Side-chain replacements in a nanobody directed at an archaeal DUF5611 protein

A phenylalanine on one of the target's helices, with an arginine as its next neighbour, gives this site a hydrophobic patch with a positively charged edge. The target is a DUF5611 domain-containing protein from Euryarchaeota, and the binder is a nanobody (VHH).

Target sequence: MKVSKAFYPTSCKHILGDSISEYKFKRGFKPETERIKNVLEEVFQVEPQNDGDKLVIQYGAIKELKAWVENKKLFVETRSDLSVKDQDVILDTNKKFRDFLEEATGYTAKERLKMAKKEVSGEEK

Starting nanobody: EVQLVESGGGLVQPGGSLRLSCAASGFHFLLSTLSWVRQAPGKGLEWVATINIATGDIDYVDSVKGRFTISRDNAKKSLYLQMNSLRAEDTAVYYCAKGSLFGDRLESRGQGTLVTVSS

In silico complex, binder last:
Amino acid sequence: MKVSKAFYPTSCKHILGDSISEYKFKRGFKPETERIKNVLEEVFQVEPQNDGDKLVIQYGAIKELKAWVENKKLFVETRSDLSVKDQDVILDTNKKFRDFLEEATGYTAKERLKMAKKEVSGEEK
Amino acid sequence: EVQLVESGGGLVQPGGSLRLSCAASGFHFLLSTLSWVRQAPGKGLEWVATINIATGDIDYVDSVKGRFTISRDNAKKSLYLQMNSLRAEDTAVYYCAKGSLFGDRLESRGQGTLVTVSS
């Protein structure tokens, strides 16, 4: 109960699958798949593929990024390419993902980190 | 497989020091944001410190600023927490935690290592 669904001991990871994160939308940032698709295209300069209701891209050190809207929240699942060790590629990937989340959700990385810290402690907003 | 293995906990007197280590594997260490979180007996989890491995950006909870130092060794894929001027309220199980791509969400943690600060 006090441990979030996404915060599991490593011994339990096999049951839960890949990393999935959920993000709230700031006021004025509509939870709409077409808007998220446009943000992905703009930030990463790639055309997302569809996997059902999920949008899928590859970029830099990310082997697969899936994004979708569910229950008025943005969900993002990532798998990293462990073979990518070039620091410039890693920093660019980090920046692009940060830009995507900010443009999609309206929250800066600092704001999202603050929200994540409260979630760990069980505090609301 | 994501693995996070903490070590270095123990019993120490108030004012003492400990250094915690975390060996990480099974994920892209350099792309990651890693954190230390702790759980005092009978309490909920508390975030303690975070480092973005790629950029070196660091953040701490206010109660540990100036006393704790988070660091890493990229070659060893290891995370550290140097804890100085320890207090009774620092008594907790300390977990090394892997976040989402930026650390905006905590995804995984190790088994933890117990730190007891007592006379």

All structures here are generated by modelling, and all effects on binding are predicted from them, not measured. Numbering is sequential along each chain, and residues belong to the binder unless assigned to the target. Each variant is made from the current lead, initially the starting nanobody, and compared with it.

The F27→Y variant is predicted to engage the target less strongly than the starting nanobody does. Either ring at this CDR1 position only grazes target L82, so the contacts do not explain the cost of the added hydroxyl.

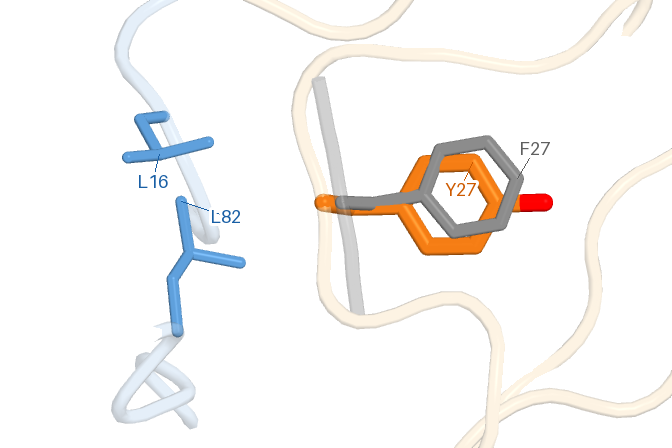
F27→Y with target L16 and L82, showing the old side chain in gray, the new one in orange and target residues in blue. Throughout, dashed lines are the polar contacts of just the one model drawn; the discussion ignores those that don't recur across predictions.

For this binder, H28→F is expected to hinder binding. The CDR1 histidine rests against target S80, L82 and I90 and hydrogen-bonds to the backbone of target V84. Phenylalanine keeps only the first two contacts, which suggests that the polar ring nitrogens matter. The pose also shifts, adding some contacts elsewhere but breaking the salt bridge from D104 to target R112 and the hydrogen bond from E107 to target S19.

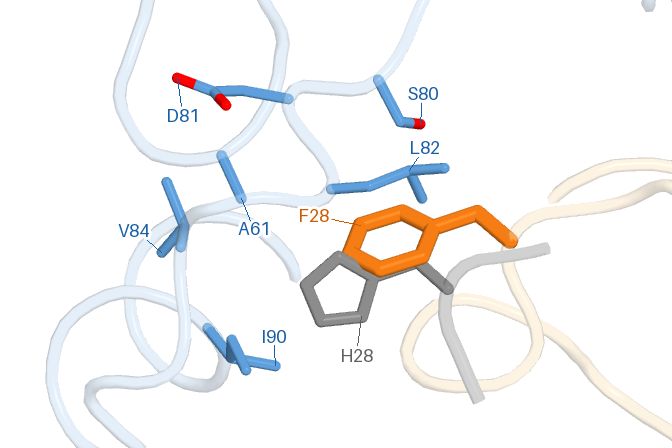
H28→F with target S80, L82, V84 and I90.

The prediction for S100→D is essentially unaltered binding. In CDR3, serine lightly brushes target S19, S21 and Y23, whereas aspartate hydrogen-bonds to the latter two. The cost of desolvating a carboxylate may offset these bonds, and the replacement is not kept.

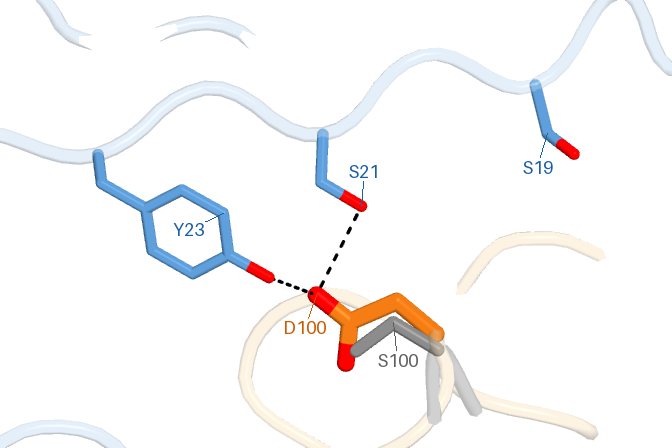
S100→D with target S19, S21 and Y23.

R105→E/E107→D greatly weakens modelled binding. In the current lead's CDR3, R105 contacts target S21, hydrogen-bonds to the backbone of target E22 and forms a salt bridge with target E119, while E107 hydrogen-bonds to target A6 and S19. The variant cannot be placed reliably. Reversing a charge near a target glutamate is a plausible cause, but the two replacements are not separated.

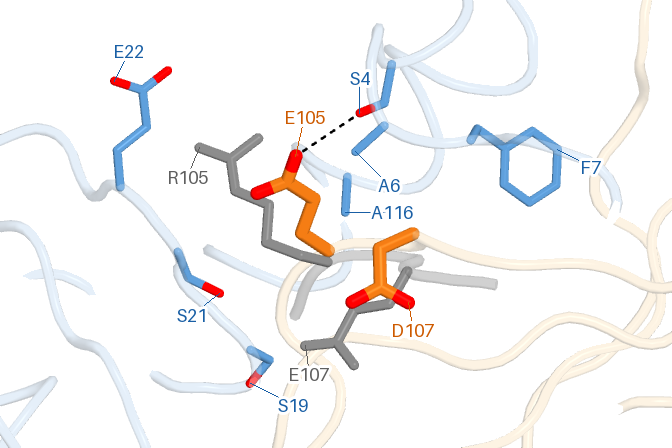
R105→E/E107→D with target A6, S19, S21 and E22.

The N52→D variant is computed to bind less strongly than the current lead. This CDR2 residue exchanges a marginal contact with target N94 for a salt bridge to target R98, and T50 gains a contact with target L113. These apparent gains leave the decline unexplained.

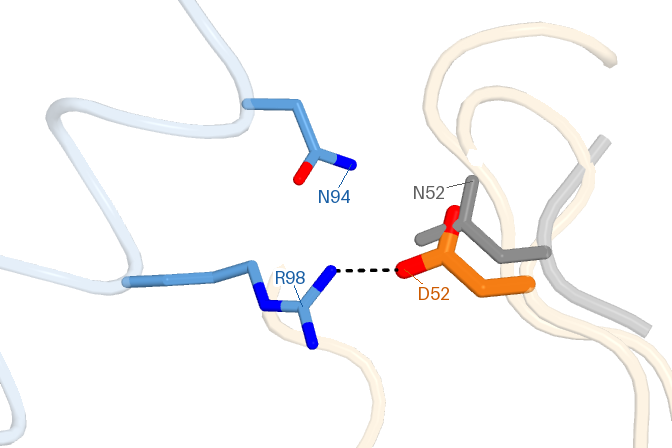
N52→D with target N94 and R98.

S100→G/F102→I is predicted to help binding, and this variant becomes the current lead. Glycine gives up the faint contacts of serine. Further along CDR3, F102 lay against target N94, F97 and R98, whereas I102 meets target F97, R98 and L101. The pose shifts, and the backbone of binder L101 gains a hydrogen bond to target N94. A more flexible loop and a branched aliphatic side chain may suit this helical face, although neither replacement can be credited alone.

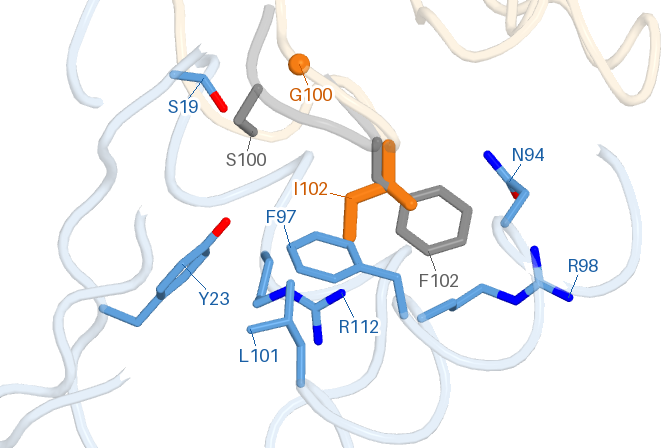
S100→G/F102→I with target N94, F97, R98 and L101.

Modelling H28→Y gives severely impaired binding. Histidine had retained its packing and its hydrogen bond to the backbone of target V84, but tyrosine yields no dependable pose. Taken with the phenylalanine result, this suggests that the target loop needs a small polar ring and accommodates larger ones poorly.

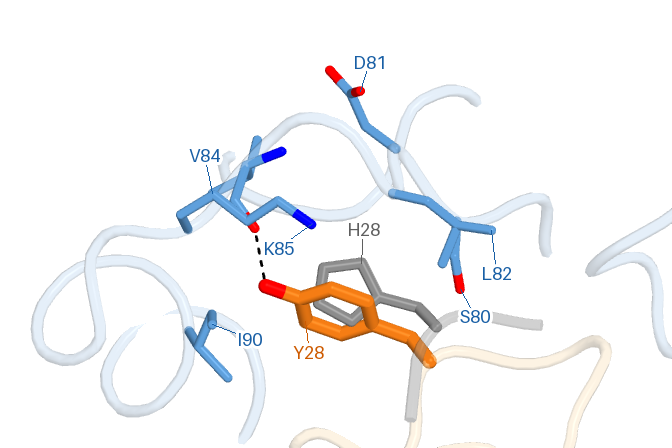
H28→Y with target S80, L82, V84 and I90.

S108→K leaves predicted binding about the same and is not retained. Neither side chain at this CDR3 position makes a persistent target contact, so the added charge probably has little to act on.

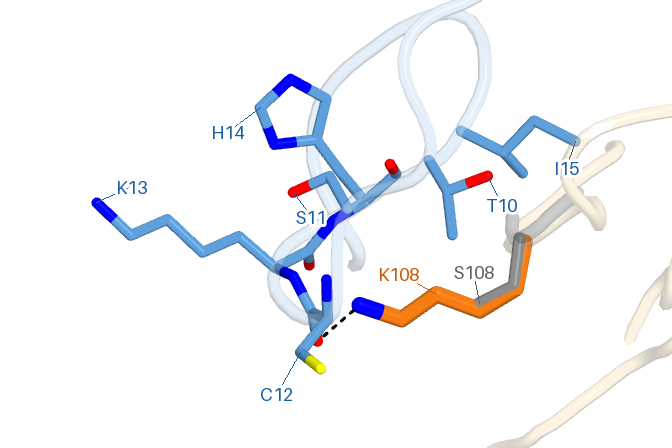
S108→K with target residues T10 through I15.

The A54→L variant is expected to engage the target less strongly than the current lead does. Alanine in CDR2 sits against target N94. Leucine instead reaches target Q87, I90 and L91, and L31 also gains contact with target I90. The broader packing may not compensate for losing the close fit of a methyl group against the helix.

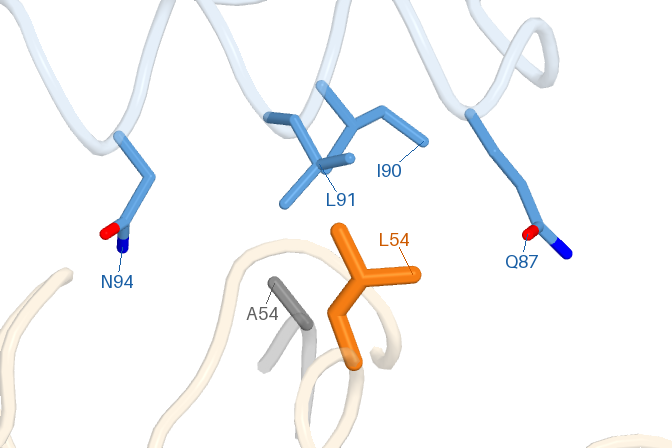
A54→L with target Q87, I90, L91 and N94.

At the same position, A54→K greatly hinders computed binding. The contact with target N94 gives way to a positive charge near target R98. The pose shifts, H28 loses its hold on target S80 and V84, and L30 leaves target I90. Charge repulsion probably compounds a poor tolerance of bulk here.

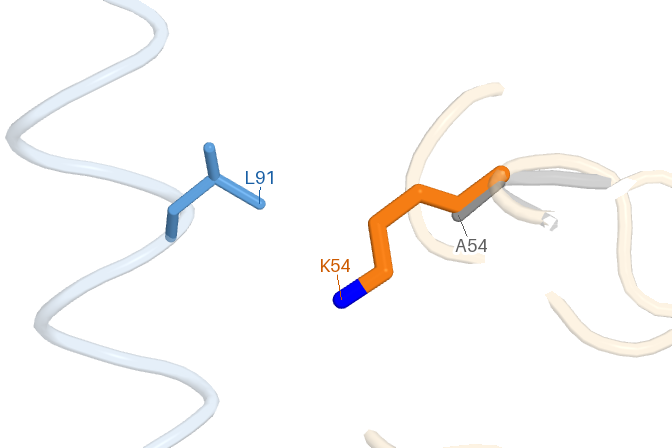
A54→K with target L91, with the old binder laid onto the new pose.

The prediction for H28→Y/E107→D is sharply impaired binding. In the current lead, H28 holds the loop around target L82 and E107 lies against target S19, but the variant has no reliable placement. Because tyrosine alone already causes a large predicted loss, the result says little about shortening E107.

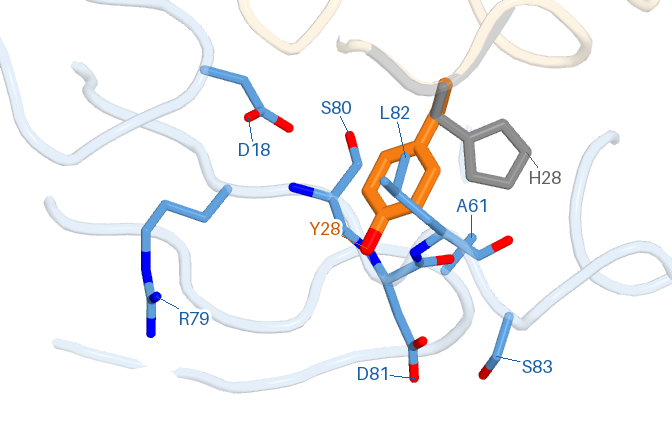
H28→Y with target S80, D81 and L82, with the variant laid onto the earlier design's pose.

T55→A/R105→H greatly weakens predicted binding. Alanine in CDR2 loses the light contacts of threonine with target L91 and N94. R105 had packed against target S21 and Y23 and bonded to the backbone of target E22, whereas histidine, in a shifted pose, offers only a hydrogen bond to target S21. Losing the reach and charge of arginine would fit both variants at this position, although neither isolates it.

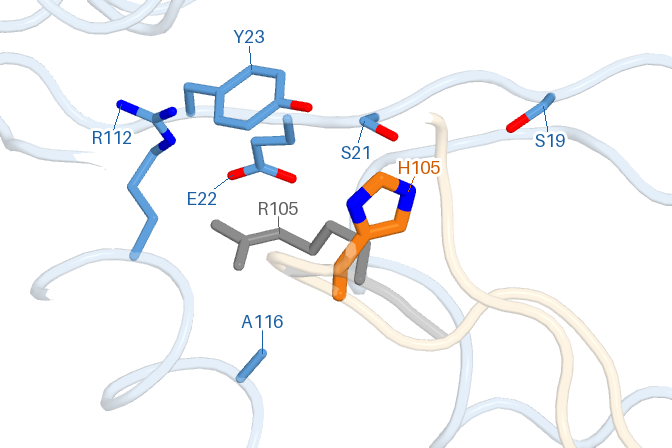
R105→H with target S21, E22 and Y23.

The L31→W variant is modelled as binding far less strongly than the current lead. Leucine in CDR1 fits against target A61 and T93, and with tryptophan no trustworthy pose emerges. The fused indole rings may be too large for this space.

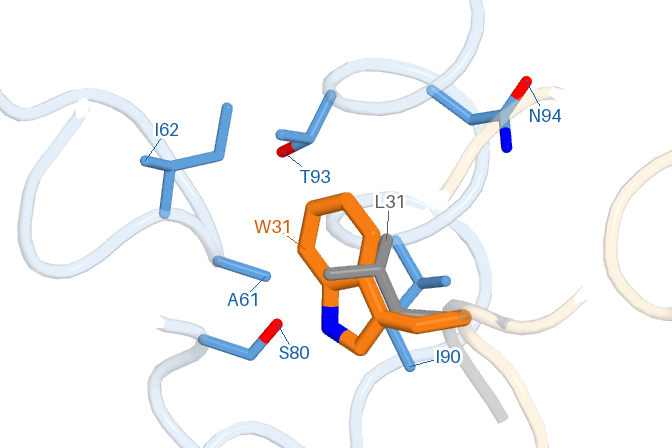
L31→W with target A61, I62 and T93.

D104→Y/S108→D is predicted to be roughly neutral for binding and is not carried forward. D104 in CDR3 had a hydrogen bond to target Y23 and a salt bridge to target R112. Tyrosine trades these for packing against target A109, R112 and L113, while D108 gains a hydrogen bond to target S4. Among other changes, I102 loses contact with target L101, and R109 approaches the like charge of target K5. Gains and losses appear to cancel.

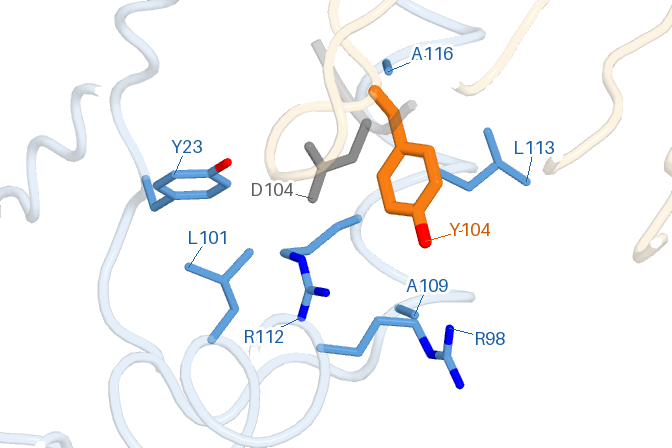
D104→Y with target Y23, A109, R112 and L113.

Modelling L30→T/L31→F gives little change in binding, so the current lead stands. Phenylalanine keeps the contacts of leucine with target A61 and T93 and extends to target I62, S80, I90 and N94. However, the pose shifts, T30 only skims target I90 where L30 had packed, and H28 loses that same partner. A single ring thus seems tolerable at position 31, at least alongside threonine.

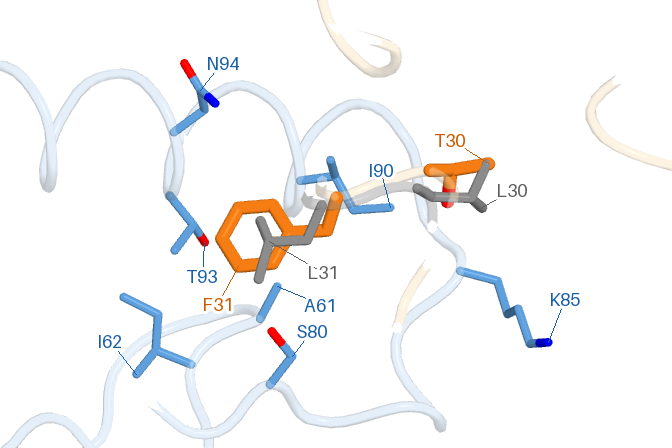
L30→T/L31→F with target A61, I62, I90 and T93.

K98→N strengthens predicted binding, and this variant becomes the current lead. The CDR3 lysine makes only glancing contact with target D18 and S19, and asparagine has no lasting target contact. Elsewhere, L31 gains packing against target I90 and N94 and a backbone hydrogen bond to the latter, while L106 loses target V120. The benefit is therefore probably indirect, perhaps arising from how the loops settle.

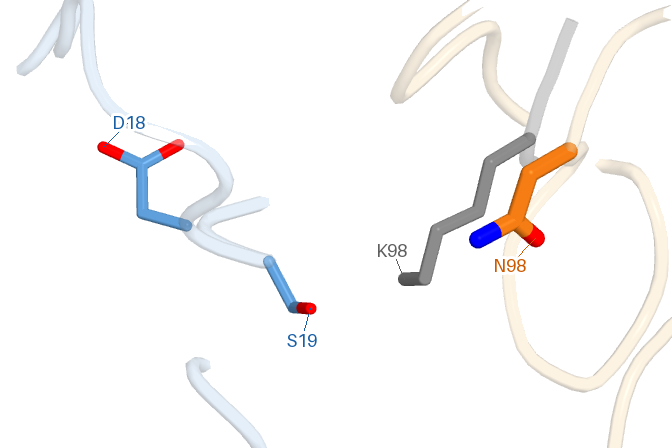
K98→N with target D18 and S19.

The best design overall carries K98→N/S100→G/F102→I. Its predicted binding is far better than that of the starting nanobody, and its interface is modelled with moderate confidence.

Final nanobody: EVQLVESGGGLVQPGGSLRLSCAASGFHFLLSTLSWVRQAPGKGLEWVATINIATGDIDYVDSVKGRFTISRDNAKKSLYLQMNSLRAEDTAVYYCANGGLIGDRLESRGQGTLVTVSS

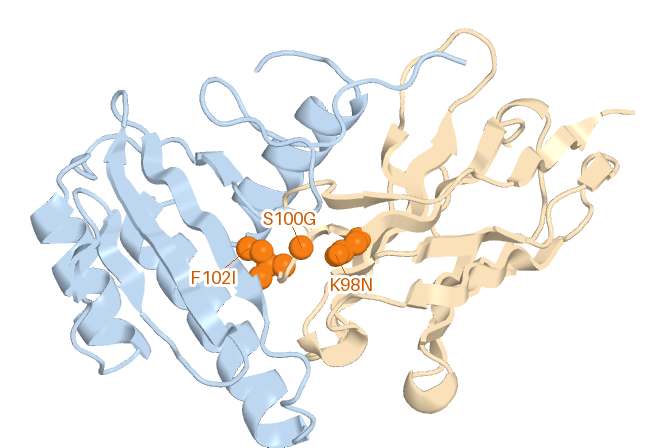
The final complex, with the target in pale blue, the binder in pale orange and side chains that differ from the start as orange spheres.

The predictions favor a binder that covers the target helix from I90 to L101 with moderately sized hydrophobic side chains. Binder L30 and L31 meet target I90, and binder L101 and I102 meet target F97, while the backbones of binder L31 and L101 hydrogen-bond to target N94. Polar contacts surround this core. Histidine is preferred at position 28, where it bonds to the backbone of a target loop, and arginine appears to suit position 105, beside target S19 and S21. D57 and D59 pair with target R98 and K117, respectively, although their contribution is untested. Away from direct contact, the predictions favor asparagine at position 98, and glycine at 100 when paired with isoleucine at 102.

The same predictions argue against larger rings at binder position 28, tryptophan at 31, and bulk or positive charge in place of A54. Tyrosine at 27, aspartate at 52 and both combinations that remove R105 are also disfavored. An extra salt bridge, hydrogen bond or packing contact is not enough to improve computed binding, and it has to be weighed against its effect on the rest of the interface.